# Shaping a minibinder against a Glycomyces DUF2267 protein

The target is a DUF2267 domain-containing protein from Glycomyces. Its binding site is built mostly from helices, with hydrophobic and aromatic side chains set among many acidic ones.

Target sequence: MNEPAIFRDAIRAVAFGDGATARRIHDDLDEAAHERLFAFAIAVMSVCIEHRFAEDATHEAFRAFANEMREDFRDADPPPKPLAVEVVLRGFAGEDHLLDEIPVEDQTVLRYPLIRKIVADDPELQAGFDGVLDQAEALLEAWAEQEP

The starting design is a 94-residue minibinder that meets this site mainly through its first two helices.

Starting sequence: MSPSELLAIVIALLRVYISLVRMKPNSKLIQRAKRFIRGLIKNFIKYLEKILDDDDDDDDDDDDDEYFVKDEKKFLKSKLKKANKKFFKIFLKN

The two are predicted to dock like this:
């Protein structure tokens, strides 16, 4: 099994809104692979957030983004909670203590909507998404080669 | 998400965190990813400790389904304790 290629395909499917492909890949993974994919998804999300808010990481910018996500994903099951989106963004920006103020389930559910929203809004990320995956994979390669 | 799945995610995130701590902090991405993953691990461990400890009822219930849950919970508590110890050892050092 070529796990890096499979993980890249799964996250690309999420980022470009191919839910059928994303579900198929996820259904085929064993339990251990799901945990590693979660870590890769967090790495991809981190690259996306850093790119999206590179020029404007104010609380006002995060709130506006959270409101856009609520509207864009109003039909999702479950729909993203704007406050949870704000907490995740602020946590990434340096207020990581805020993460223990929202339920774990509200955090885990956001990794894919955040990737999807940021990529959908950004033609540069769409055109260069392989570069996003490469950056995320580089973080995991350092982890994999230094396994304790 | 089950406690078993969440603990497995904590272990995977801990491996990434160890890697990030050993990297040179030469970009905002690395520094922010390190802090964010640290926060996720801390929050997930806190949540797991709460749900695993809150169910340590020693009452005399004869519910057979609870025997399977108690055995898995005991195993998860042991794995969580090891993961938490490793996490805080790294966290306090950095």

All structures and binding outcomes here are computational predictions, and none has been measured. Each variant is made from the best design so far and compared with it.

## The hydrophobic face of helix 2

With L29F, predicted affinity falls. The binder's Leu29, in helix 2, rests against the target's Ser46, Val47 and Glu50. The phenylalanine variant cannot be placed reliably on the target, so its contacts are unknown, but a rigid ring may fit this spot less well than leucine. Leu29 stays.

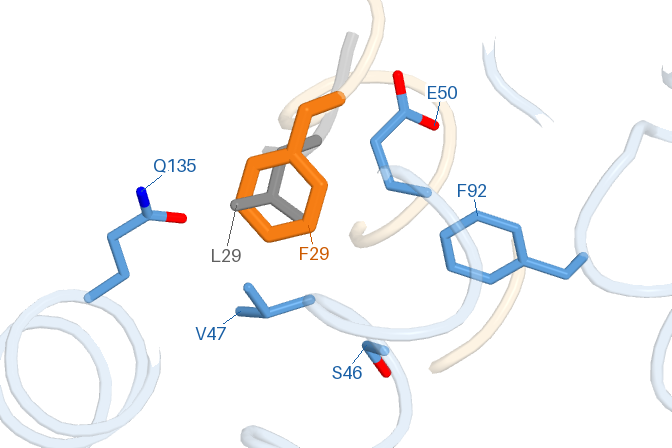
L29F beside the target's Ser46, Val47 and Glu50, with the old side chain gray, the new one orange and target residues blue. These views use one predicted model apiece and draw its polar contacts as dashes; only those that persist from model to model count as bonds in the text.

F44L, farther along the same helix, is predicted to be deleterious. The binder's Phe44 lies against the target's Phe38, Val104 and Thr108, while the leucine version yields no trustworthy model of the complex. Leucine preserves hydrophobicity but probably lacks the broad surface needed to span these residues. Phenylalanine is retained.

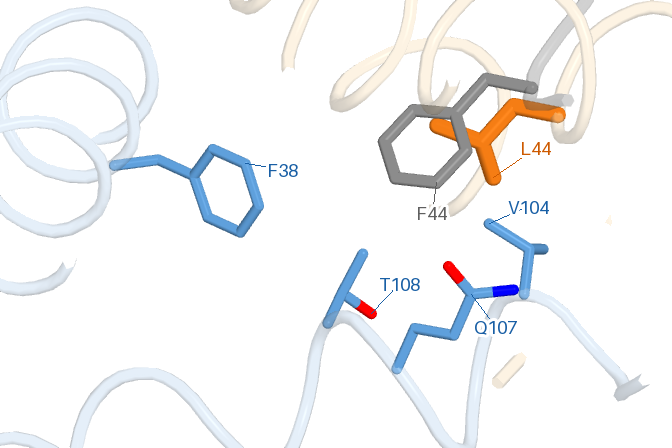
F44L with the target's Phe38, Val104 and Thr108.

## The middle of helix 1 and the start of helix 2

R15I increases predicted affinity. In helix 1, the binder's Arg15 forms a salt bridge with the target's Glu147 and meets its Trp143 through packing and a backbone hydrogen bond. Isoleucine only grazes the target's Gln146, so the contacts do not explain the gain. R15I is carried forward.

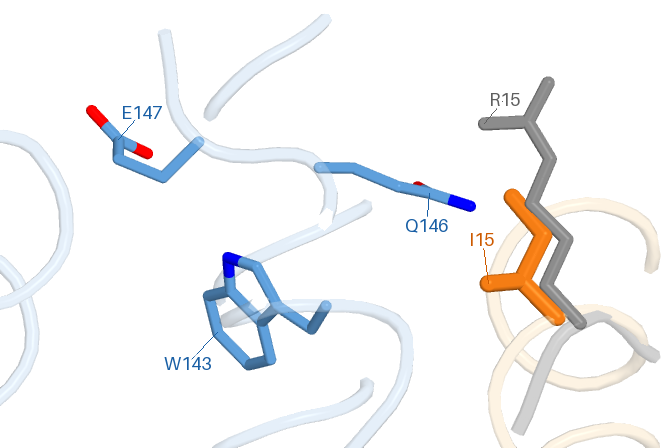
R15I near the target's Trp143, Gln146 and Glu147.

The pair L29K/R35L is predicted to be severely damaging. The binder's Leu29 now touches the target's Leu139 as well as Ser46, Val47 and Glu50, whereas binder Arg35 only brushes the target's Gly94 and Asp96. The variant has no dependable bound arrangement. Partly burying a lysine could cost more than the nearby glutamate repays, but the effects of the two mutations cannot be separated. Both are dropped.

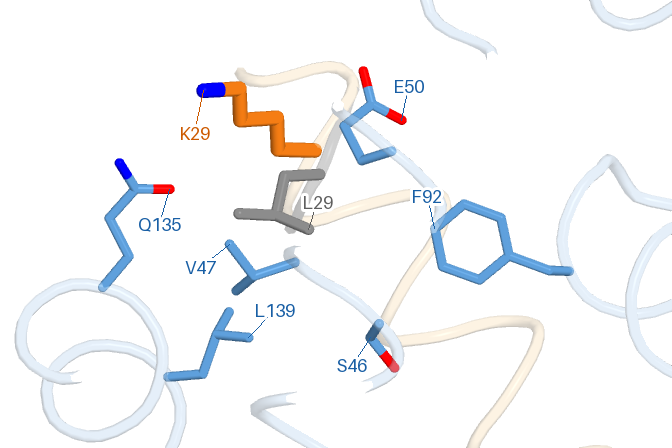
L29K among the target's Ser46, Val47, Glu50 and Leu139.

V16L is expected to help. The binder's Val16 contacts the target's Leu140, and leucine, one carbon larger, also reaches its Ile42 and Leu139. The longer side chain plausibly fills hydrophobic space between two target helices.

Other contacts shift too. The target's Ile42 gains binder Leu13 as a partner and loses binder Phe36, and binder Glu5 no longer sits near the like-charged target Glu31. The best design so far becomes R15I/V16L.

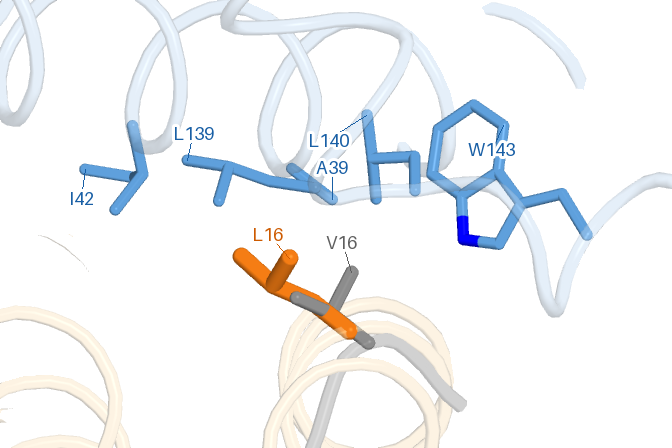
V16L with the target's Ile42, Leu139 and Leu140.

## Isoleucines along both helices

Predicted affinity is essentially unchanged by I9V. Either side chain at this helix 1 position packs against the target's Phe38, suggesting that isoleucine's extra carbon is dispensable. Binder Glu5 also returns to the vicinity of target Glu31. With no clear gain, Ile9 stays.

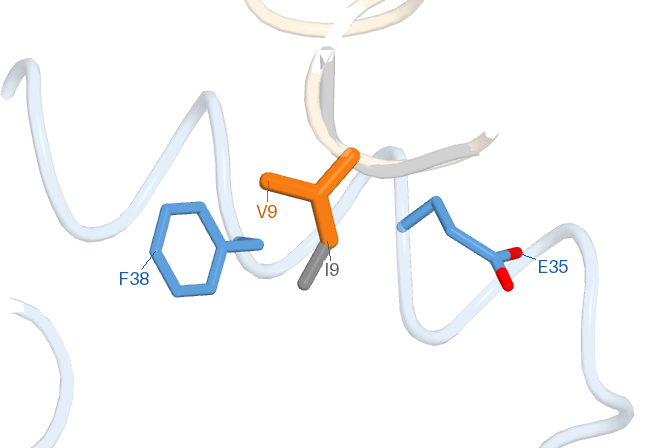
I9V beside the target's Glu35 and Phe38.

I30T, in helix 2, is expected to hurt. Isoleucine and threonine both make only glancing contact with the target's Leu139, leaving the result unexplained by contacts. A polar side chain with lower helix propensity might support the binder's own fold less well. The mutation is not kept.

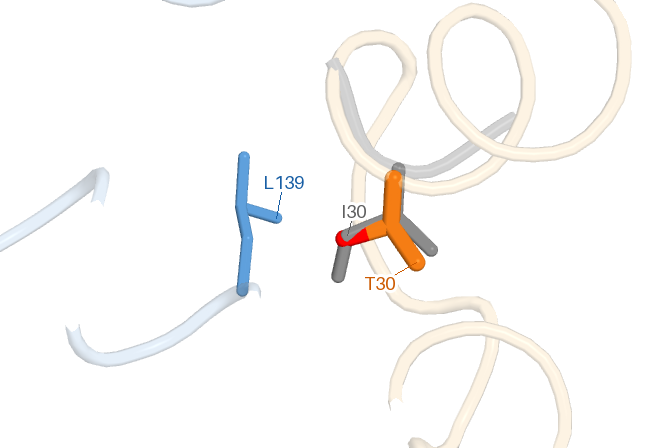
I30T near the target's Leu139.

Predicted affinity falls sharply with I37Y. The binder's Ile37, midway along helix 2, lightly touches the target's Ile42, and the tyrosine variant cannot be positioned with confidence. A light contact need not mean spare room: a bulky ring with a polar hydroxyl may crowd the interface or the binder's core. Ile37 remains.

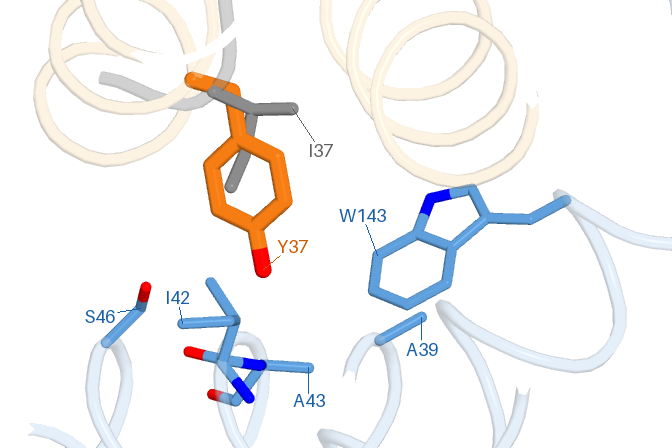
I37Y with the target's Ala39, Ile42, Ala43 and Trp143.

## Hydrogen-bonding positions and nearby packing

I9A/N43Q is predicted to be strongly deleterious. Binder Ala9 still reaches the target's Phe38. In helix 2, binder Asn43 hydrogen-bonds to the backbone of target Leu99, whereas glutamine lies against the target's Leu99 and Val104 without that bond. Binder Tyr47 also loses its contact with Val104. Disruption here is a plausible cause, though this pair alone cannot assign the blame. Neither mutation is adopted.

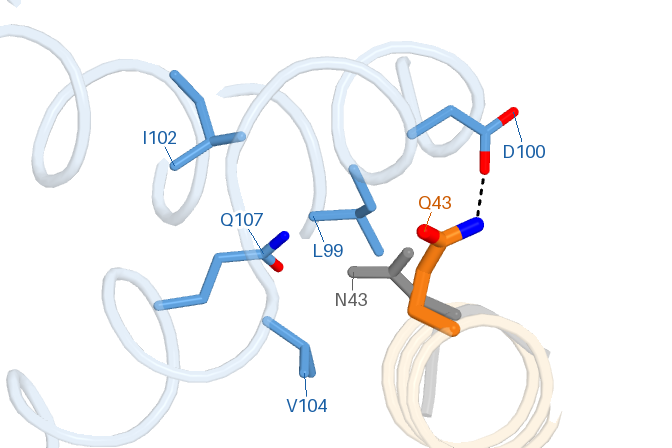
N43Q beside the target's Leu99, Val104 and Gln107.

With S19A/L29F, predicted affinity decreases steeply. The binder's Ser19, in helix 1, hydrogen-bonds to the target backbone at Leu139, Glu141 and Ala142. Alanine has no hydroxyl and merely skims the target's Ala142, Trp143 and Gln146. Binder Phe29 keeps the target's Ser46, Val47 and Glu50 as neighbours but trades Leu139 for Phe92.

The setback exceeds that of L29F alone, which suggests that the serine's bonds matter, although that earlier comparison uses a different parent design. The pair is discarded.

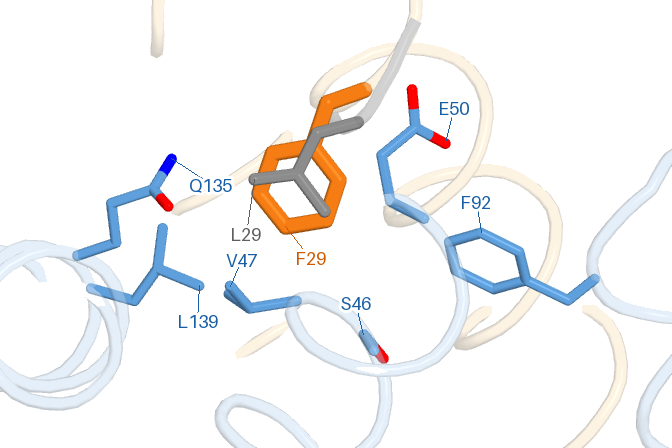
L29F with the target's Ser46, Val47, Glu50, Phe92 and Leu139.

## Helix 1 and the adjoining loop

A12S is predicted to be neutral. The binder's Ala12 sits against the target's Glu35. Serine keeps that contact, bonds to the Glu35 backbone and also touches target Phe38. An added hydrogen bond need not be a net gain, and this one may only repay the cost of stripping water from the hydroxyl. Alanine stays.

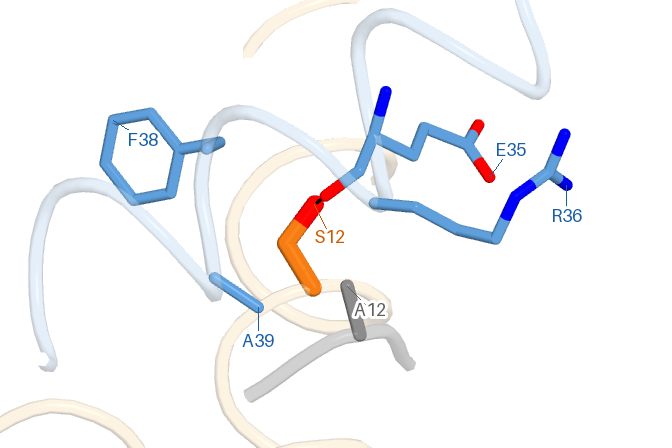
A12S next to the target's Glu35 and Phe38.

Predicted affinity rises with A8E/I15Y. Binder Glu8 contacts the target's Glu35, as alanine does. Binder Ile15 by now rests on the target's Trp143, and tyrosine extends that contact to Gln146. The binder's Leu6, Ile9 and Leu13 also gain packing against the target's Val104, Glu35 and Ala39, respectively.

An aromatic ring beside tryptophan is an appealing explanation, especially since the other mutation puts two acidic residues together, but neither change is tested alone. Both are carried forward alongside V16L.

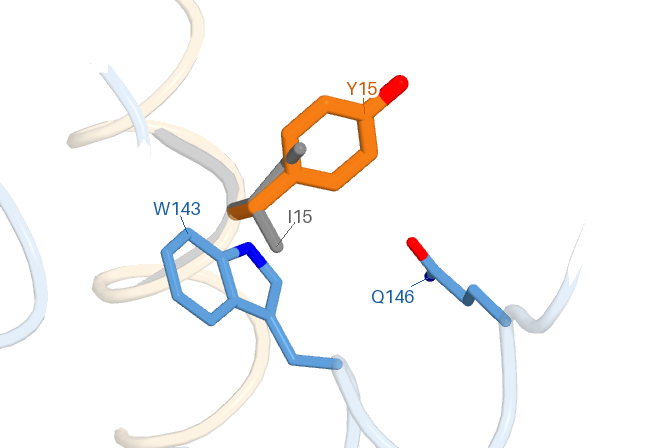
I15Y with the target's Trp143 and Gln146.

L20F is expected to hurt badly. The binder's Leu20, late in helix 1, nestles against the target's Leu139, and no reliable complex emerges with phenylalanine. The ring may be too large or too rigid for a space that suits a branched aliphatic side chain. Leu20 is kept.

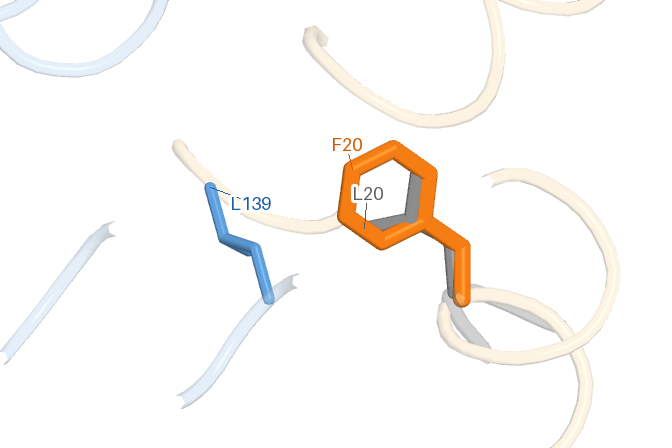
L20F beside the target's Leu139.

A12G/M23L lowers predicted affinity. Glycine at binder position 12 reduces the packing on target Glu35 to faint contact with Glu35 and Ala39. In the loop after helix 1, binder Leu23 meets the target's Leu139 just as methionine does. The recently gained contacts of binder Leu6, Ile9 and Leu13 disappear, and binder Glu8 approaches the like-charged target Glu31. Either mutation could contribute, and both are set aside.

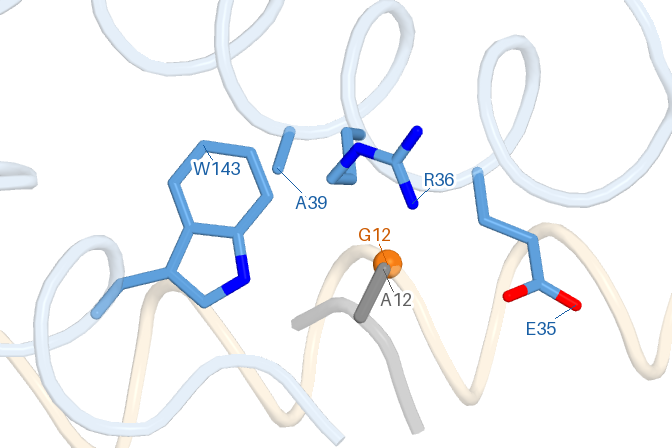
A12G, from the A12G/M23L pair, near the target's Glu35 and Ala39.

A12G alone is also predicted to be damaging. Contact with target Glu35 again becomes faint, binder Leu13 loses target Ala39, and binder Asn43 loses its hydrogen bond to target Gln107. Since alanine and serine fare alike, this position seems to need a small side chain, for packing or to steady the helix. Glycine could thus account for the preceding loss, while the effect of M23L alone remains unknown. Ala12 is retained.

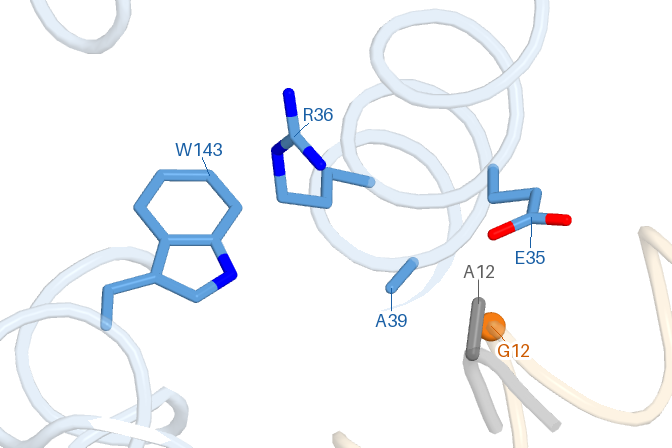
A12G with the target's Glu35, Arg36, Ala39 and Trp143.

## Helix 4 and the polar edge of helix 2

F75Y is predicted to be tolerated, with no clear gain. This binder position lies in helix 4, where neither ring makes persistent contact with the target, so the added hydroxyl probably has little bearing on the interface. Phe75 stays.

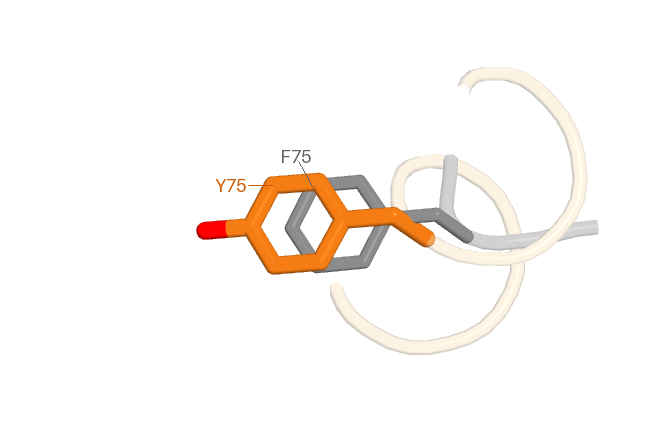
F75Y, with no target residue close enough to be drawn.

N43Q by itself causes a large fall in predicted affinity. The binder's Asn43 hydrogen-bonds to the target's Leu99 backbone and to Gln107, while packing against Leu99 and Asp100. Glutamine keeps the Leu99 bond this time, but loses the Gln107 bond and swaps Asp100 for Val104. Binder Leu40 also loses contact with target Leu99, and binder Ser19 loses its bond to target Ala142.

One extra methylene appears to misplace the amide in a closely fitted site. That could also explain the I9A/N43Q result without any contribution from I9A. Asn43 is kept.

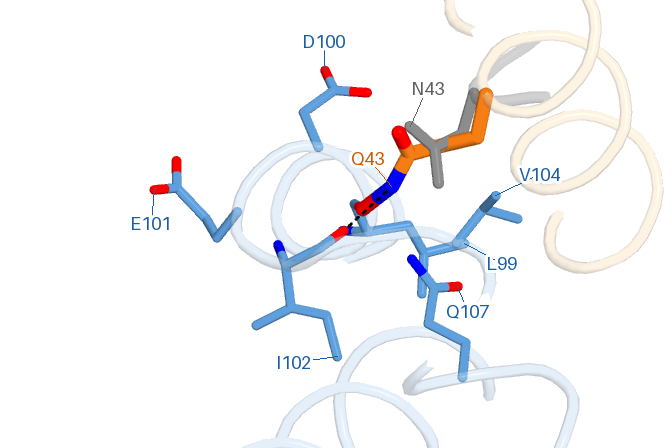
N43Q among the target's Leu99, Asp100, Val104 and Gln107.

## The whole interface

The best design overall carries A8E/R15Y/V16L relative to the start, and its predicted affinity is far higher, with a confidently modelled interface.

Final sequence: MSPSELLEIVIALLYLYISLVRMKPNSKLIQRAKRFIRGLIKNFIKYLEKILDDDDDDDDDDDDDEYFVKDEKKFLKSKLKKANKKFFKIFLKN

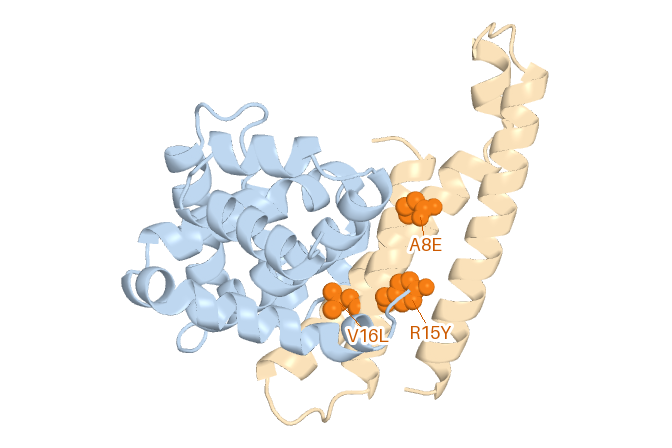
The final complex, with the target pale blue, the binder pale orange and the side chains changed by A8E/R15Y/V16L as orange spheres.

On binder helix 1, the predictions favor leucine at position 16, reaching the target's Leu139 and Leu140, with Leu20 alongside. Position 15 does better with isoleucine than arginine, and best with tyrosine against target Trp143, though tyrosine is tested only together with Glu8. Position 12 suits alanine or serine, position 9 accepts isoleucine or valine against target Phe38, and position 19 probably needs its hydroxyl to bond to the target backbone.

On binder helix 2, the predictions favor keeping Leu29, Ile30 and Ile37 aliphatic, Phe44 aromatic and Asn43 as a short amide. The binder's Phe36 and Leu40 add hydrophobic packing, while its Arg32, Arg38 and Lys46 form salt bridges with the target's Glu50, Asp96 and Asp100, respectively, although no variant tests these residues.

The changes to avoid, by these predictions, are aromatic rings at binder positions 20, 29 and 37, glycine at 12, threonine at 30, glutamine at 43, leucine at 44 and possibly lysine at 29. This target appears to favor hydrophobic side chains sized to each patch, with short polar ones placed to reach its backbone.